The target is a pectinesterase inhibitor domain-containing protein from Myrtoideae. The binding site is a largely helical surface, with a row of acidic side chains, a stretch of small polar and aliphatic residues, and a neighbouring loop.

Target sequence: MASARSSALVALIAAATTLLLAHHASAGRVLLGDLCKNTDYPALCSSMVKSKVNAEKATQSAINYLIVQMRQAKVTVSTAKADKSLLEVCTEMYDDALADLTTSLQNLKSGDKPSLQTNLSAVISNLETCKDTFIDASAKLPFEKLIEHLQQMTSNSLALANALH

Starting binder, a 71-residue minibinder: MDEELLKGFYEFFRKEGFSDEEAALLAEKSLKQFLRLYKNSPYYNNLPAFFEQAAEKGAKHAKRMKRLKKK

All structures here are computed, and the effect of each substitution is inferred from the modelled interface rather than measured. Each step alters the working design, the best binder so far, and is compared with it.

## Step 1: Position 43

Y43K leaves predicted binding essentially unchanged. In the binder's loop, Tyr43 hydrogen-bonds to the target's Asp40 and the backbone of Asn38. Lysine gives up much of the ring's packing but forms a salt bridge with Asp40 and a hydrogen bond to Ser155, apparently an even trade. Tyrosine stays.

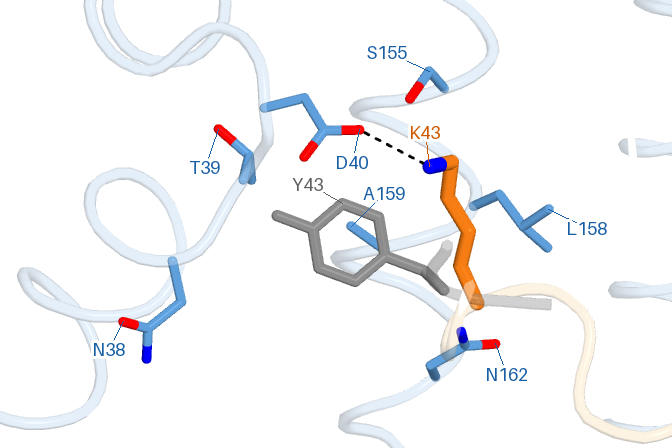
Y43K near target Asn38, Asp40 and Ser155, with the old side chain gray, the new one orange and target residues blue. Here and below, any dashes link polar atoms that lie close in one sampled model; the text goes by what most predictions agree on, which may be fewer bonds.

## Step 2: Positions 33, 61 and 65

With Q33M/H61F/M65L, predicted affinity is far lower, and no reliable binding arrangement emerges. Methionine cannot reproduce the hydrogen bonds from binder Gln33, in helix 2, to target Thr129 and Asp132. That may matter, although the helix 3 substitutions, facing target Thr129 and Val89, could also contribute.

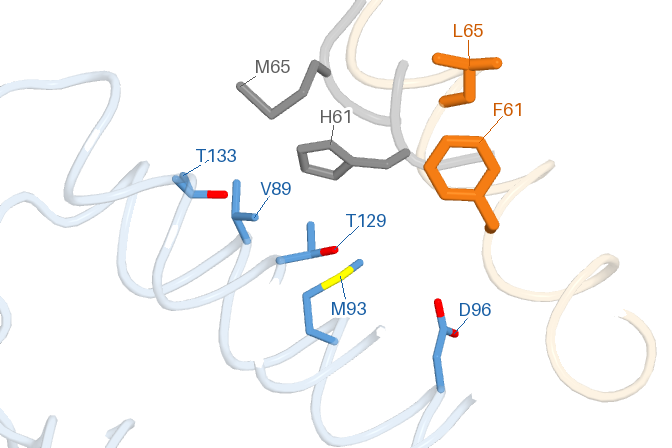
H61F/M65L overlaid on the earlier pose, near target Val89, Met93 and Thr129.

## Step 3: Positions 37, 41 and 68

L37I/S41Y/L68R makes predicted binding much stronger. Binder Ser41 has no stable contact, whereas Tyr41 lies against the target's Ile124, Gln151, Gln152 and Ser155 and hydrogen-bonds to Gln151. Binder Arg68 replaces leucine's contact with target Glu88 by a salt bridge to Glu92, while Ile37 keeps leucine's partners. The binder also shifts, so credit cannot be apportioned. This becomes the working design.

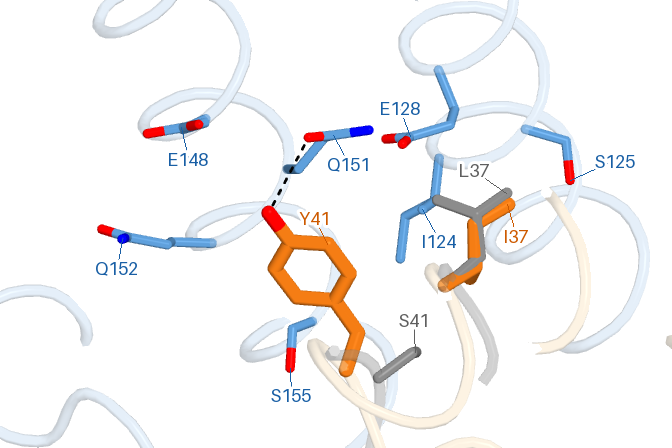
L37I/S41Y near target Ile124, Gln151 and Gln152, with the old binder overlaid on the new pose.

## Step 4: Position 33

Computed binding goes down sharply with Q33R. Arginine forms a salt bridge with target Asp132, but glutamine's hydrogen bonds to Thr129 and Asp132 disappear. Even beside acidic residues, a well-placed neutral amide seems to be worth more than a charge.

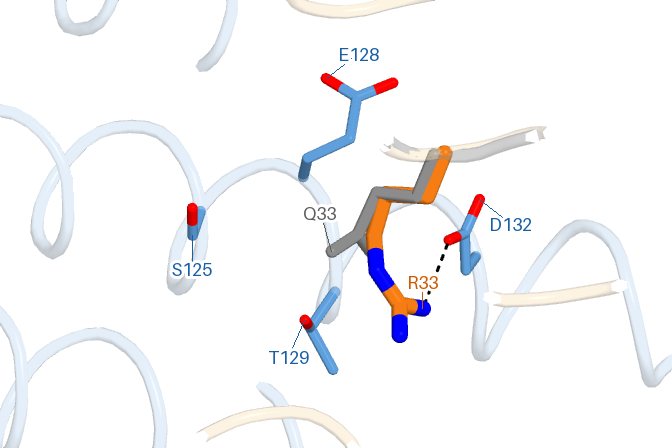
Q33R beside target Glu128, Thr129 and Asp132.

## Step 5: Positions 33, 47 and 61

Q33R/L47D/H61F is predicted to impair binding severely. Binder Phe61 extends histidine's contact with target Thr129 to Val89 and Met93, while Asp47 loses most of leucine's contact with target Leu20. Q33R alone causes a large drop, so the other two are hard to judge.

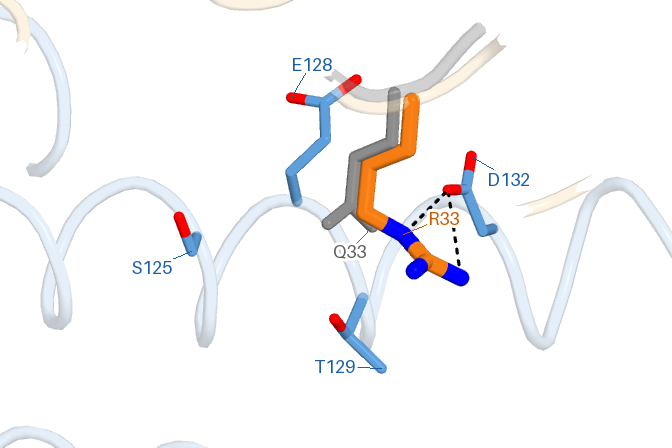
Q33R near target Ser125, Thr129 and Asp132.

## Step 6: Positions 33, 41 and 45

Predicted binding is much weaker for Q33R/Y41K/N45Q, and the binder cannot be placed with confidence. Besides repeating Q33R, this removes the ring lying on target Ile124 and Gln151 and lengthens a loop residue that touches target Asn162. Their separate costs are unknown.

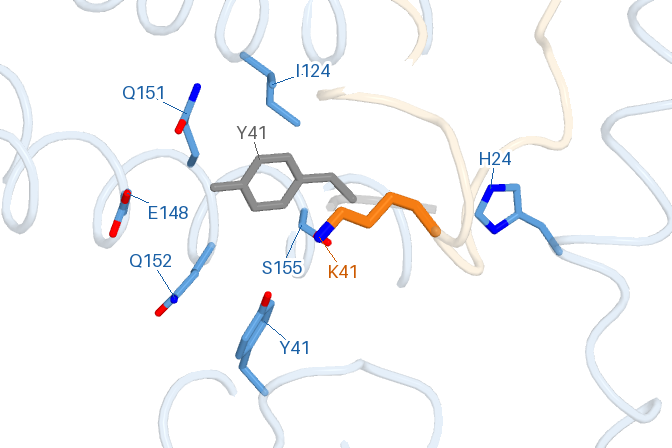
Y41K overlaid on the earlier pose, near target Ile124, Gln151 and Gln152.

## Step 7: Positions 5, 8 and 68

L5M/G8N/R68Y lowers predicted affinity. The two helix 1 positions make little or no target contact. Binder Tyr68 rests on the target's Glu88, Val89 and Glu92, but offers Glu92 a hydrogen bond in place of a salt bridge. The lost charge or the accompanying shift of the binder may be responsible.

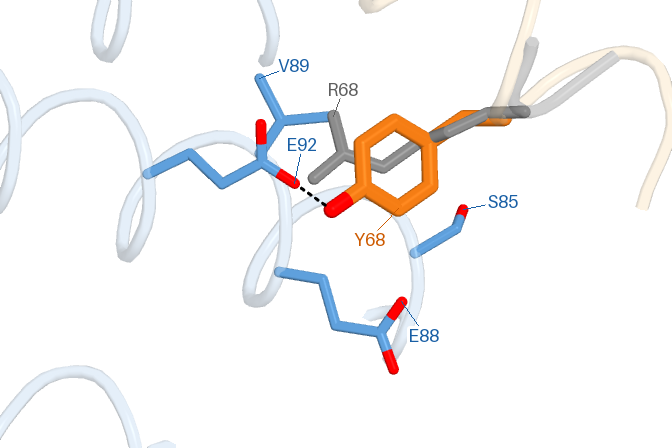
R68Y near target Glu88, Val89 and Glu92, with the old binder overlaid on the new pose.

## Step 8: Positions 38, 43 and 49

Predicted binding is improved by Y38Q/Y43K/A49G. Binder Gln38 abandons tyrosine's contacts with target Leu20 and His23, Lys43 forms a salt bridge with target Asp40, and Gly49, like alanine, only grazes target Thr118. The binder resettles, and its Tyr44 gains contacts with target Leu120 and Ser155. Since Y43K alone was neutral in step 1, the gain may reflect this repositioning. All three are carried forward.

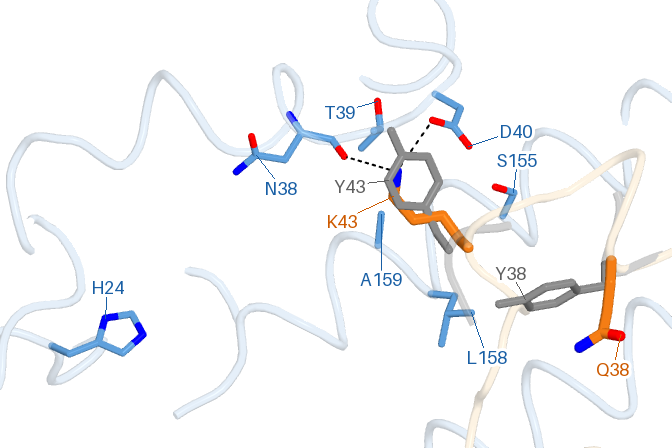
Y38Q/Y43K near target His24, Asn38 and Asp40.

## Step 9: Positions 41, 64 and 68

Y41L/R64Q/R68Q sends computed binding down steeply. Binder Leu41 still touches target Ile124 but cannot hydrogen-bond to Gln151. In helix 3, the glutamines forfeit the salt bridges to target Glu92 and Asp96, leaving a hydrogen bond to Glu92. Either loss could contribute.

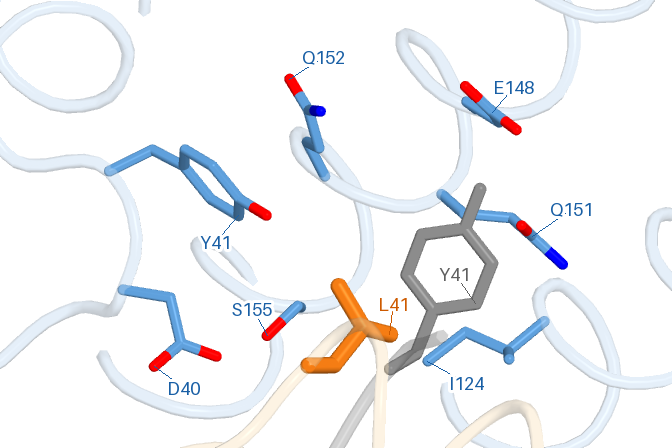
Y41L near target Ile124, Gln151 and Ser155.

## Step 10: Positions 47, 60 and 68

For L47M/K60M/R68A, predicted affinity is much lower. Binder Met47 loses leucine's contacts with target Gln117 and Leu158, while Met60 and Ala68 give up salt bridges to target Asp96 and Glu92. Removing positive charge opposite these acids is again a plausible cause.

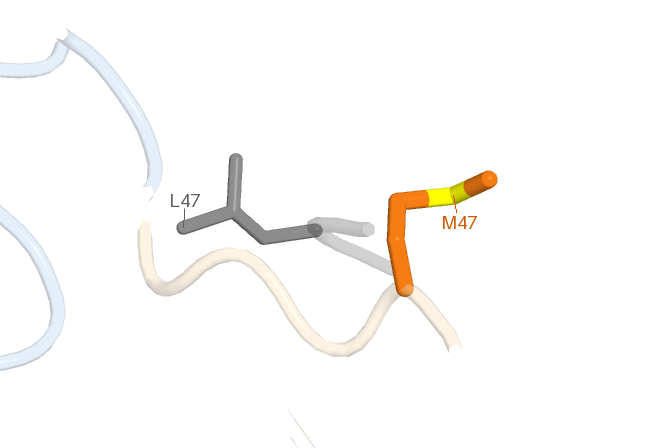
L47M, with the old binder overlaid on the new pose and no target residue near enough to draw.

## Step 11: Positions 33, 49 and 53

Q33I/G49P/Q53K greatly reduces predicted binding. Binder Pro49 meets target Thr118 and Lys53 adds a hydrogen bond to target Asn119, but Ile33 cannot hydrogen-bond to target Thr129 or Asp132. The result fits a preference for glutamine at 33, though the binder also shifts and loses loop contacts.

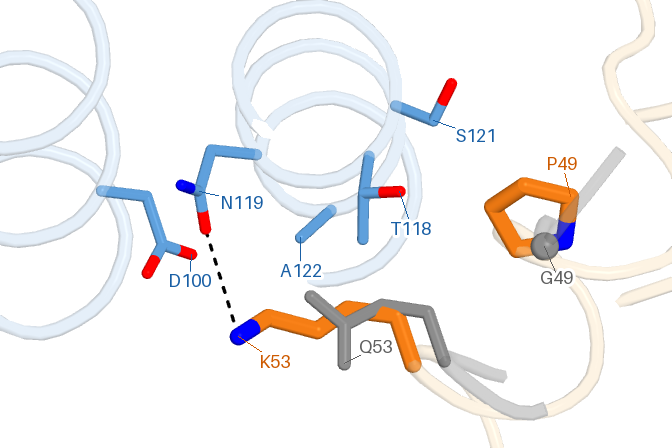
G49P/Q53K near target Thr118, Asn119 and Ala122.

## Step 12: Position 57

Predicted binding is about the same with K57R. Arginine keeps the salt bridge from helix 3 to target Asp100 while losing contact with Ala122 and Asn126, suggesting that charge matters more here than shape. The working design keeps lysine.

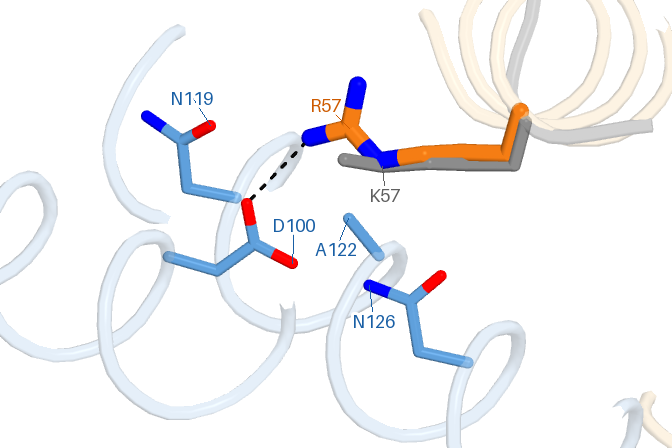
K57R near target Asp100, Ala122 and Asn126.

## Step 13: Positions 37, 47 and 53

I37L/L47F/Q53E weakens predicted binding. Binder Leu37 and Glu53 keep their predecessors' partners, while Phe47 trades target Leu158 for Thr118 and Ser121. Binder Lys43 and Tyr44 lose backbone hydrogen bonds to the target, so a disturbed loop may contribute, as may the added negative charge near an acidic surface.

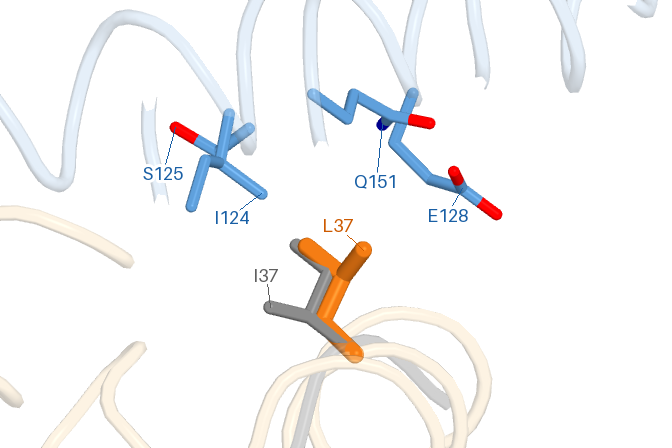
I37L against target Ile124, Ser125 and Glu128.

## Step 14: Position 36

R36I is predicted to impair binding drastically, leaving no dependable model of the complex. Binder Arg36, in helix 2, forms salt bridges with target Glu128 and Asp132. A short hydrocarbon side chain can make neither, which probably explains the loss.

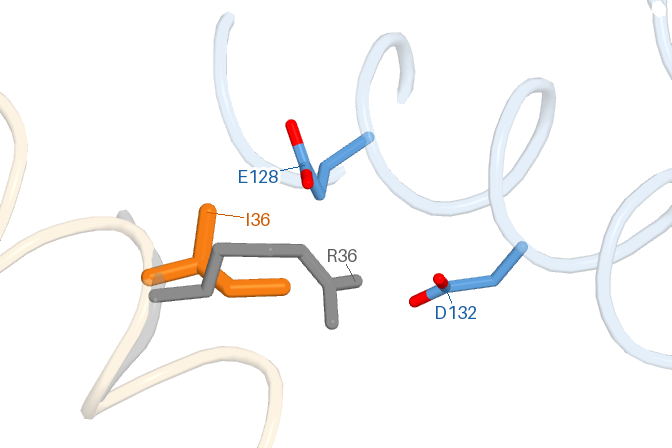
R36I overlaid on the earlier pose, beside target Glu128 and Asp132.

## Step 15: Position 36 again

With R36D, predicted affinity is also far lower and the binder's placement uncertain. Aspartate removes the same salt bridges and should repel target Glu128 and Asp132. Together, the two substitutions suggest a need for a long, positive side chain.

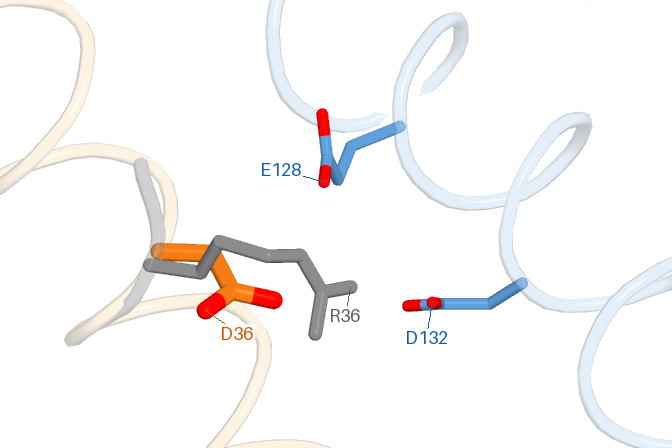
R36D overlaid on the earlier pose, beside target Glu128 and Asp132.

## Step 16: Positions 50, 60 and 64

Computed binding goes down with F50M/K60R/R64G. Binder Met50 still touches target Ser121, and Arg60 preserves the salt bridge to target Asp96. Gly64 is the likeliest cause, since it loses the bridges to target Glu92 and Asp96 and may destabilize helix 3.

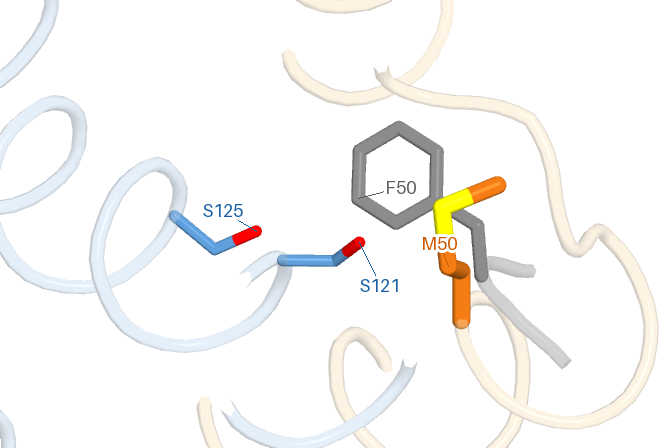
F50M near target Ser121 and Ser125.

## Step 17: Position 44

Y44F is predicted to improve binding. Removing the hydroxyl from this loop residue costs a hydrogen bond to the backbone of target Leu120. The ring now packs against Leu120 and Thr154 as well as Ser121, Ile124, Ser155 and Leu158, so this partly hydrophobic patch seems to favor a nonpolar ring. The substitution is kept.

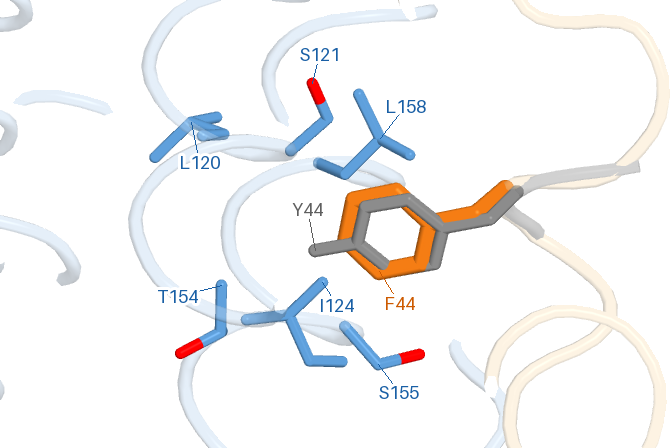
Y44F among target Leu120, Ile124, Thr154 and Leu158.

## What the target wants

The best design carries L37I/Y38Q/S41Y/Y43K/Y44F/A49G/L68R. Its interface is confidently modelled, and its predicted binding is much stronger than that of the starting binder.

Final sequence: MDEELLKGFYEFFRKEGFSDEEAALLAEKSLKQFLRIQKNYPKFNNLPGFFEQAAEKGAKHAKRMKRRKKK

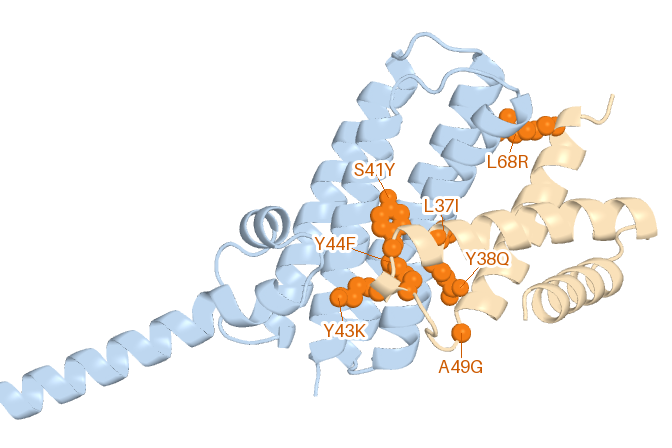
The final complex, with the target pale blue, the binder pale orange and side chains that differ from the start as orange spheres.

Single substitutions give the clearest guidance. The predictions favor binder Gln33 for hydrogen bonds to target Thr129 and Asp132, Arg36 for salt bridges to target Glu128 and Asp132, and Phe44 for the patch around target Leu120, Ile124 and Leu158. Binder position 57 accepts lysine or arginine opposite target Asp100, and position 43 accepts tyrosine or lysine beside target Asp40.

Grouped substitutions suggest, less firmly, keeping binder Tyr41 against target Gln151, aliphatic residues at 37 and 47, and positive side chains at 60, 64 and 68 along the target's Glu88, Glu92 and Asp96. The predictions disfavor stripping those charges, putting a hydrophobic or acidic residue at 36, or replacing Gln33, even with an arginine that gains a salt bridge.